Designing a minibinder for a TF-B3 domain

The surface this binder covers is a stretch of strands, loops and helical segments, rich in arginine and lysine and dotted with hydrophobic side chains. It belongs to a TF-B3 domain-containing protein from Dovyalis caffra.

Target sequence: MLVFSKELKDTDLRVRFSFPTSSLRHLDFGGNNFVDLYVKDSSDELRVIRCRKRDGEYDKPVLSKGWLQFVSDYNLRVADKVVLLREDDPHLGSQFRIEAKRKIILYGEETWGDVARDN

The starting design, an 80-residue minibinder: DLPARLRRRAARAFRRFSERYGVDIEEALEDPPNPEDEEGLGPLTPGELEDMIEDFLESVPRARRRAVRRALRRHYGLPQ

Modelled complex:
């Protein structure tokens, strides 16, 4: 089940990913201001990425802890797309899957291709 | 008292880590978002700074993490 699909802007690559506010409905914060998401990447490896709610003037939720490592591992760039889905994997202990996409030219047309993990 | 030398070295290493991602920590803590940036996130919050410190600590040898964490939290005025 799709949680969000978002094309990356420069601010998403600097420290914090700007999390779509409507997608918070998929998360259970349990009374806390953050929740750690257990996420399977496209290499089938477990990642822990923290989502924080924020209060005050700047209340846009963010992905914080673990986000920059994902950016680095996949060499993400402005205009790449990140897709977060609900997907249970009880062997890995994850409840989400994360994918990265990049525009490529295939038969003369732009399409979204998978981004390979760097190393 | 944790030596000031350790704090300065830890702070320099953490700043270098953040600069690899295009972030000036001191600027991020105080600078308002660019008004032309539709997704301005505002100043870095204490919790977000803590999260970034924990990300940096992944690059620190396990045996040194507790000391480096303490040094960075003290340098930035975080609890404990």
């Amino acid at each position: 089940m799709l949680v969000f699909s978002k094309e990356l802007k420069d601010t998403d690559l600097r420290v914090r990913f700007s999390f779509p506010t409507s997608s918070l409905r998929h998360l259970d914060f349990g009374g806390n201001n953050f929740v750690d998401l257990y996420v399977k990447d496209s290499s089938d490896e477990l990642r822990v990425i923290r989502c924080r709610k924020r209060d005050g003037e700047y209340d846009k939720p963010v992905l914080s802890k673990g986000w920059l490592q994902f950016v680095s591992d996949y060499n993400l760039r402005v205009a790449d797309k990140v897709v977060l889905l609900r997907e249970d994997d009880p062997h890995l202990g994850s409840q989400f899957r994360i994918e990265a996409k990049r525009k490529i030219i295939l038969y003369g047309e732009e399409t979204w291709g998978d981004v390979a993990r760097d190393n | 008292d944790l030596p000031a030398r350790l704090r300065r070295r830890a702070a320099r290493a953490f700043r270098r880590f953040s600069e690899r991602y295009g972030v000036d920590i001191e600027e991020a803590l105080e600078d308002p978002p660019n008004p032309e940036d539709e997704e301005g996130l505002g100043p870095l919050t204490p919790g977000e700074l803590e999260d970034m410190i924990e990300d940096f600590l992944e690059s620190v040898p396990r045996a040194r993490r507790r000391a480096v964490r303490r040094a960075l939290r003290r340098h930035y005025g975080l609890p404990q």

Every structure and every effect on binding described here was computed from a predicted interface, not measured. Each round mutated the running best, initially the starting design, and was compared with it.

Round 1 tried Y21R, and predicted affinity fell. The tyrosine, in the binder's first helix, had rested against target L68 and S72. Arginine kept L68 and hydrogen-bonded to target Q69, but binder V23 and L44 lost touch with target R14 and R16, respectively. A flexible, charged chain may fit this spot less well than a ring.

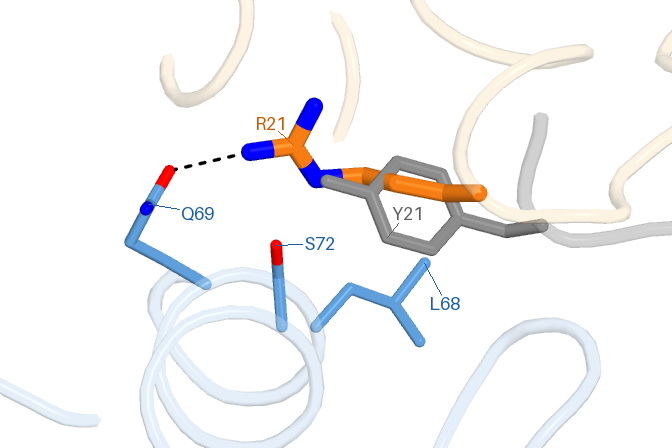
Y21R beside target L68, Q69 and S72, with the old side chain gray, the new one orange and the target's residues blue. Dashes in these pictures mark polar contacts in a single prediction; the discussion ignores those that don't recur across predictions.

In round 2, E48R was computed to be strongly unfavorable. The glutamate, in the third helix, had formed salt bridges with target R16 and R54. Reversing its charge probably turned attraction into repulsion, and the binder could no longer be placed reliably.

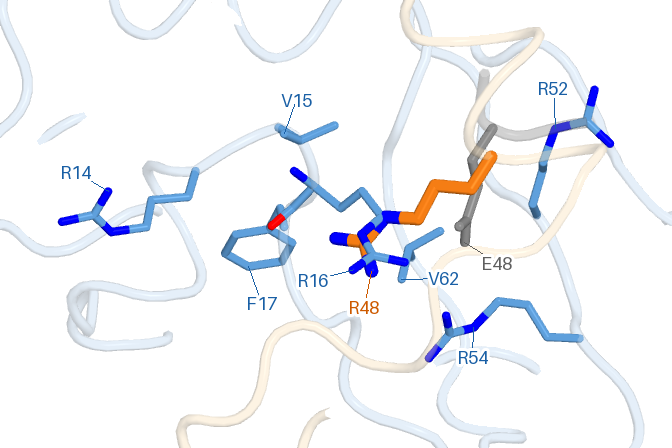
E48R overlaid on the earlier pose, near target R16, R52 and R54.

Round 3 combined Y21F+L44I+E54D and left predicted affinity essentially unchanged. Phenylalanine still lay against target L68 and S72, isoleucine touched target V15 as well as R16, and aspartate stayed beside target K65. These conservative swaps suggested that the tyrosine's hydroxyl was dispensable here, but they were not kept.

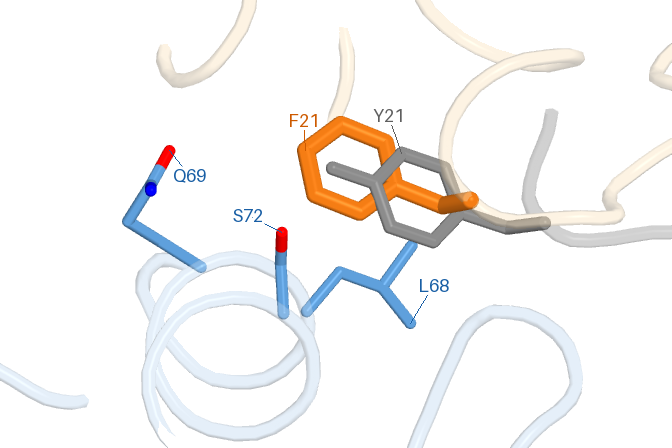
Y21F with target L68, Q69 and S72.

With E39K+G42P in round 4, predicted affinity fell sharply. Both sit in the long loop before the third helix, where E39 had paired with target K6 and hydrogen-bonded to target S18, while the G42 backbone bonded to target R16. No dependable pose emerged. Charge repulsion or a distorted backbone could each have been responsible.

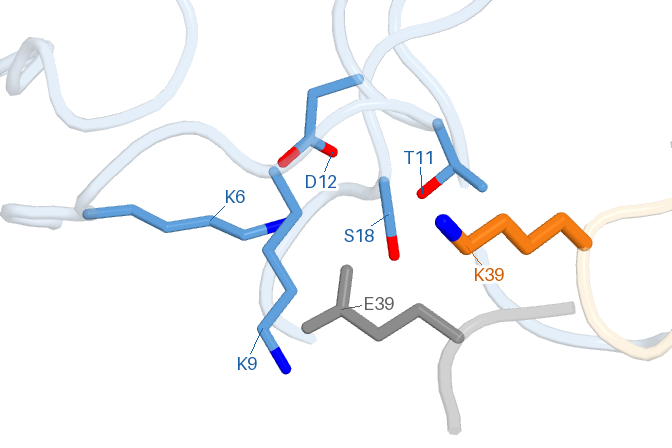
E39K overlaid on the earlier pose, near target K6, K9 and S18.

Round 5, E39V+L44R+G47A, was heavily disfavored by the calculation. It removed the acid facing target K6, put a positive charge where leucine had touched target R16, and replaced a glycine whose backbone bonded to target R52. With the binder's placement uncertain, the three effects could not be separated.

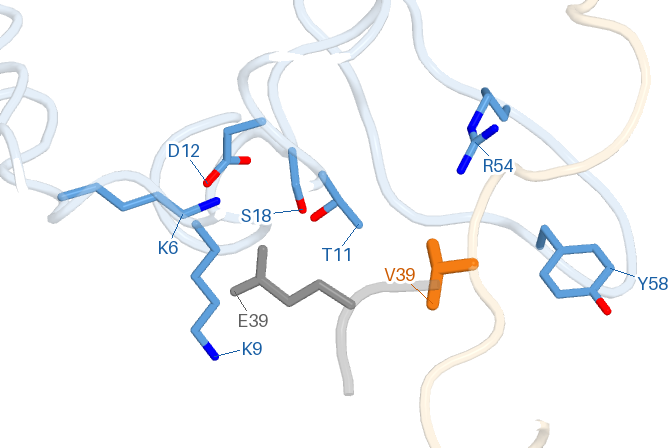
E39V overlaid on the earlier pose, near target K6, K9 and S18.

Y21N+G47D followed in round 6, and the predicted effect was negative. Aspartate in the third helix gained a salt bridge to target R52, replacing glycine's backbone hydrogen bond. Asparagine reached target L68 but not S72. Losing the ring may have outweighed the new charge pair, though neither mutation was tested alone.

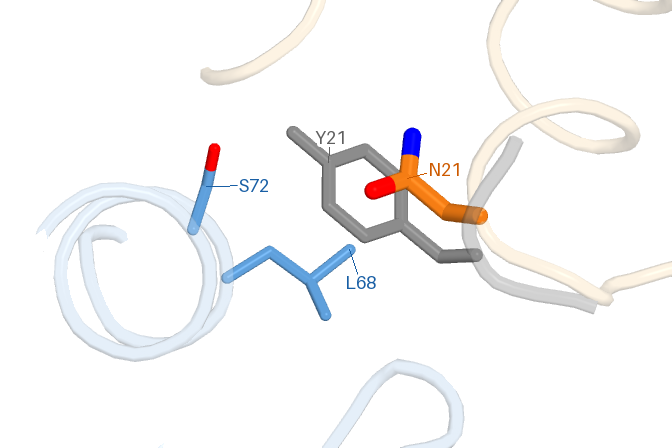
Y21N with target L68 and S72.

Round 7 brought R9I+S18L+L44P, and predicted affinity rose. In the first helix, I9 made no lasting target contact and L18 only grazed target L68. Proline in the loop lay against target V15, where leucine had touched R16. Binder Y21 also gained a hydrogen bond to target Q69, and binder V23 reached target L68, although some other loop contacts disappeared. A stiffer loop or better hydrophobic packing might explain the gain. All three mutations entered the running best.

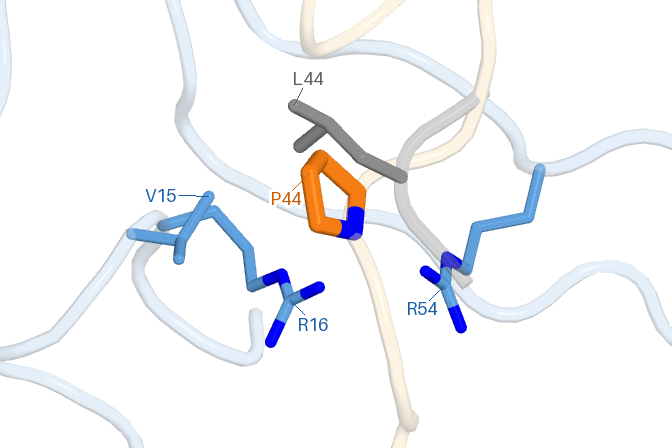
L44P with target V15, R16 and R54.

For D51R+E58V in round 8, the predicted effect was strongly negative. On the third helix, D51 had bridged target R50 and R52 and hydrogen-bonded to target S64, while E58 paired with target K65. Arginine merely touched S64, valine had no stable partner, and the binder shifted. Removing acids from such a basic patch was the likely cost.

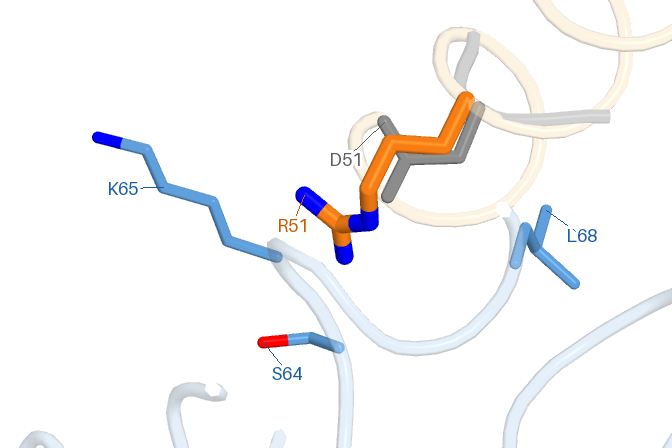
D51R near target S64, K65 and L68, with the old binder overlaid on the new pose.

Round 9 tested G22R+E54D, which was computed to be favorable. Neither glycine nor arginine at loop position 22 held a steady contact in this comparison, and aspartate lay against target K65 just as glutamate had. Binder L41 picked up target S18, but the contacts do not clearly explain the gain. Both mutations were carried forward.

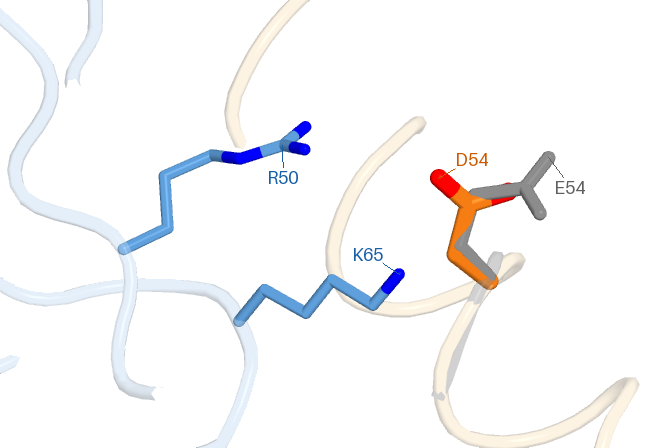
E54D with target R50 and K65.

The calculation disfavored round 10, E27D+E39L+D55E. In the second helix, D27 preserved a salt bridge to target R14. Leucine touched target K60 but gave up the glutamate's polar links to target K6, T11 and S18. In the third helix, the longer E55 lost a hydrogen bond to the backbone of target G66. These losses apparently outweighed new bonds elsewhere.

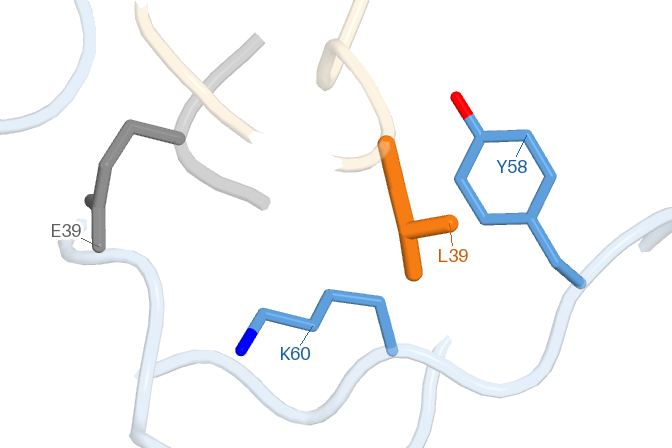
E39L near target Y58 and K60, with the old binder overlaid on the new pose.

Round 11 made the single mutation G40A, and predicted affinity rose sharply. Glycine had no steady partner, whereas alanine's methyl group sat against target Y58. The whole binder shifted: its F17 met target L68, its Y21 left target Q69 and S72 for V15, and its R22 formed a salt bridge with target D10. Alanine also restricts the backbone more than glycine, so it may have steadied the loop as well as adding contact. This became the running best.

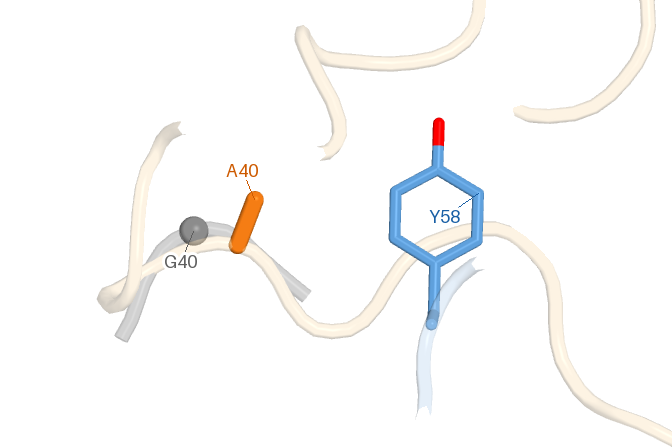
G40A with target Y58.

In round 12, N34G+L41P was computed to be highly unfavorable. Leucine had nestled among target R16, S18, K60 and V62. Of these, proline kept only R16, though the backbone bond to target R54 survived. Glycine lost the asparagine's light touch on target Y58. The pose moved again, undoing the new contacts of binder F17, Y21 and R22, which suggests that this loop helps position distant parts of the interface.

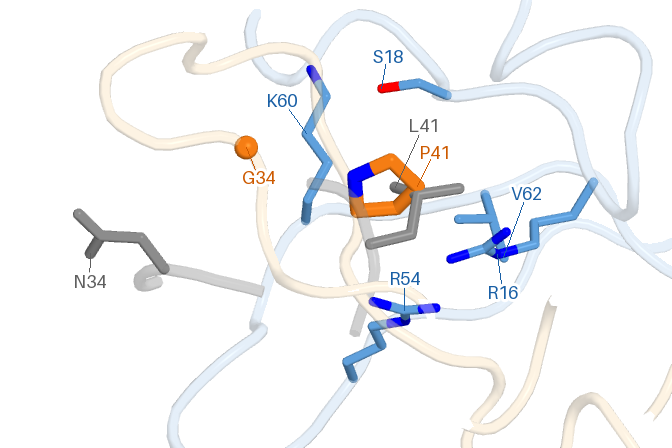
L41P and N34G with target R16, S18, R54, K60 and V62.

Round 13 introduced L41F+P43R+D51Y, and predicted affinity fell steeply. The mutations put a bulkier ring in leucine's place, removed a loop proline from against target Y58, and erased the charge facing target R50 and R52. Any of them could have contributed, and the model offered no trustworthy arrangement to inspect.

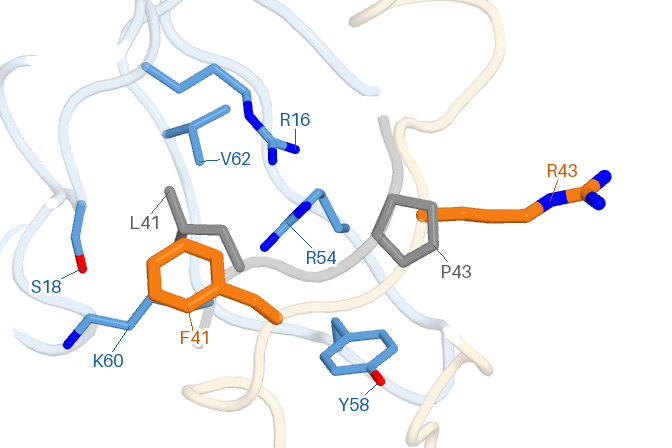
L41F and P43R overlaid on the earlier pose, near target R16, Y58, K60 and V62.

E48K+D55P, in round 14, had a large negative predicted effect. Lysine put a positive charge where glutamate had paired with target R16 and R54, echoing round 2. Proline replaced the aspartate bonded to target G66 and may also have disturbed the third helix. The binder found no convincing position.

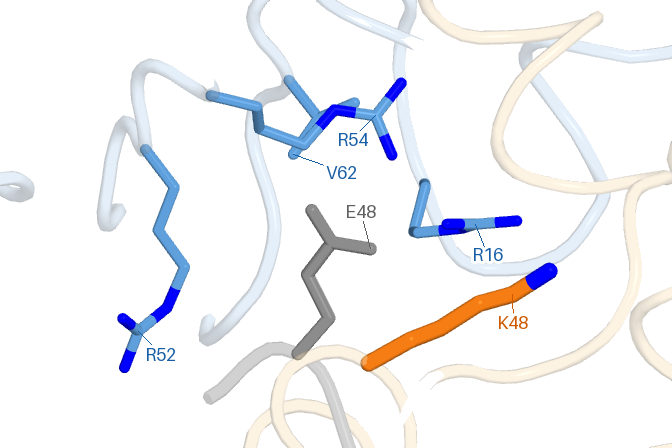
E48K overlaid on the earlier pose, near target R16, R52, R54 and V62.

Round 15 applied Y21R to the current running best, and the calculation strongly disfavored it. Tyrosine now spanned target V15 and L68, while arginine held only L68. Binder R22 and E48 also lost packing against target R14 and R54, respectively. The penalty exceeded that of round 1, perhaps because the ring had come to occupy a more hydrophobic site.

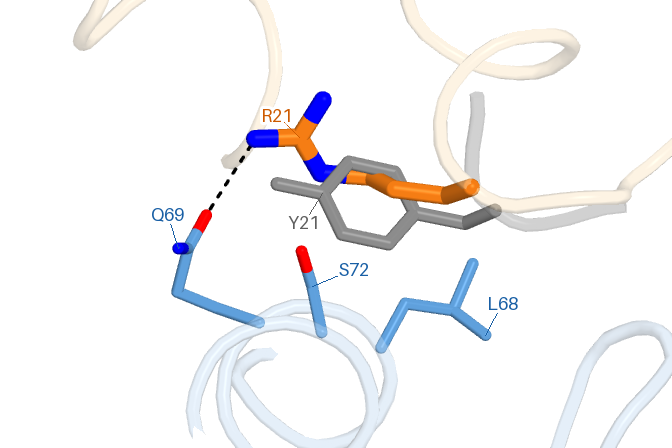
Y21R near target L68, Q69 and S72, with the old binder overlaid on the new pose.

With F17A+P35V+D51N in round 16, predicted affinity fell a long way. Binder F17 had covered target L68, and P35 in the loop had leaned on target E57 and Y58. Asparagine resembles aspartate in shape but cannot form its salt bridges to target R50 and R52. The resulting complex was too uncertain to show which change mattered most.

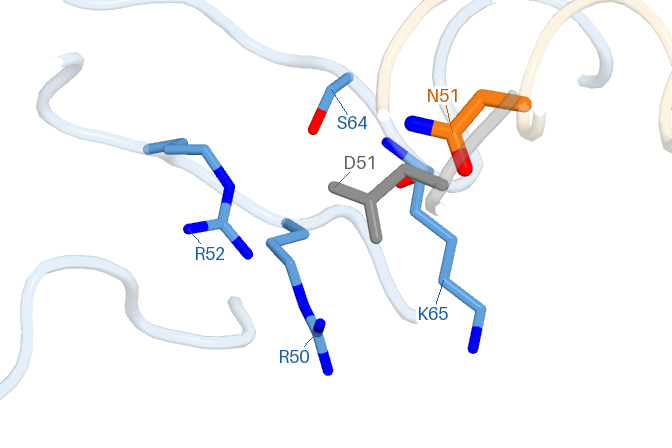
D51N with target R50, R52, S64 and K65.

Round 17, G42A+E48I+D51Q, was computed to be very unfavorable. It neutralized both acids that had engaged target R16, R54, R50 and R52, and added a side chain to the glycine bonded to R16. Lost charge pairing is a plausible cause, although there was no reliable pose to confirm it.

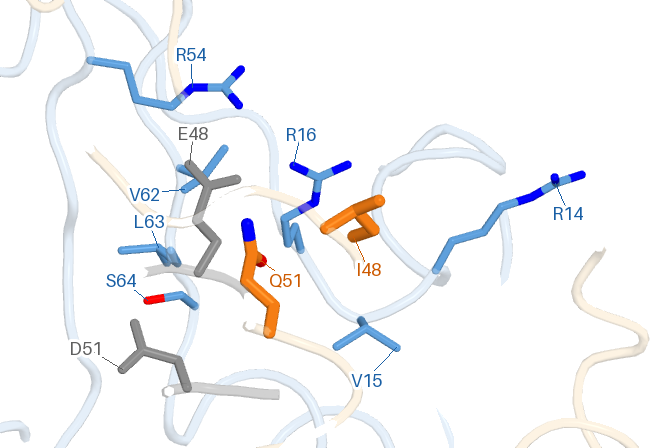
D51Q and E48I overlaid on the earlier pose, near target R16, R54, V62 and S64.

Round 18 tried D51Y alone, and the predicted effect was severely negative. Tyrosine still touched target S64 and K65, but the salt bridges to target R50 and R52 and the hydrogen bond to S64 vanished. Binder F17 and Y21 also came away from their hydrophobic partners. A large ring seemed a poor substitute for a small, charged side chain here.

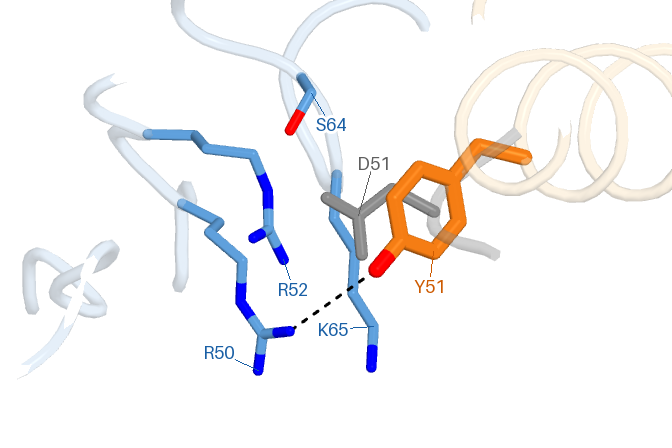
D51Y with target R50, R52, S64 and K65.

The best design overall came from round 11 and carried R9I+S18L+G22R+G40A+L44P+E54D. Its predicted affinity was far above that of the starting design, and its interface was modelled with confidence.

Final sequence: DLPARLRRIAARAFRRFLERYRVDIEEALEDPPNPEDEEALGPPTPGELEDMIDDFLESVPRARRRAVRRALRRHYGLPQ

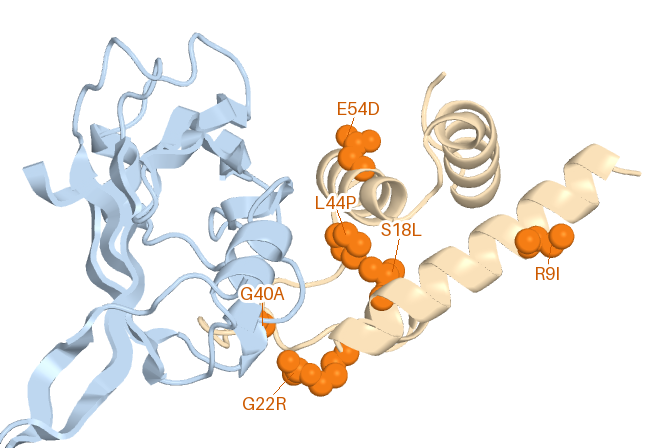
The whole final complex, with the target pale blue, the binder pale orange and side chains that differ from the start as orange spheres.

Against this target, the predictions favor an acidic face on the binder's third helix. Binder E48 pairs with target R16 and R54, and binder D51 with target R50 and R52, and replacing either one alone was computed to be very costly. Binder D54 and D55 extend that face to target K65 and the backbone of G66.

They also favor hydrophobic contacts around those charges. On the first helix, that means an aromatic ring at position 21 against target V15 and L68, with binder F17 alongside. In the long loop, it means alanine at 40, the clearest single gain, which joins binder P33, P35 and P43 around target Y58. Leucine at 41, an acid at 39 and glycine at 42 look worth keeping, though they were only changed together with other positions. The things to avoid, by these predictions, are positive or neutral replacements at binder positions 48 and 51, arginine at 21 and, more tentatively, proline at 41, 42 or 55.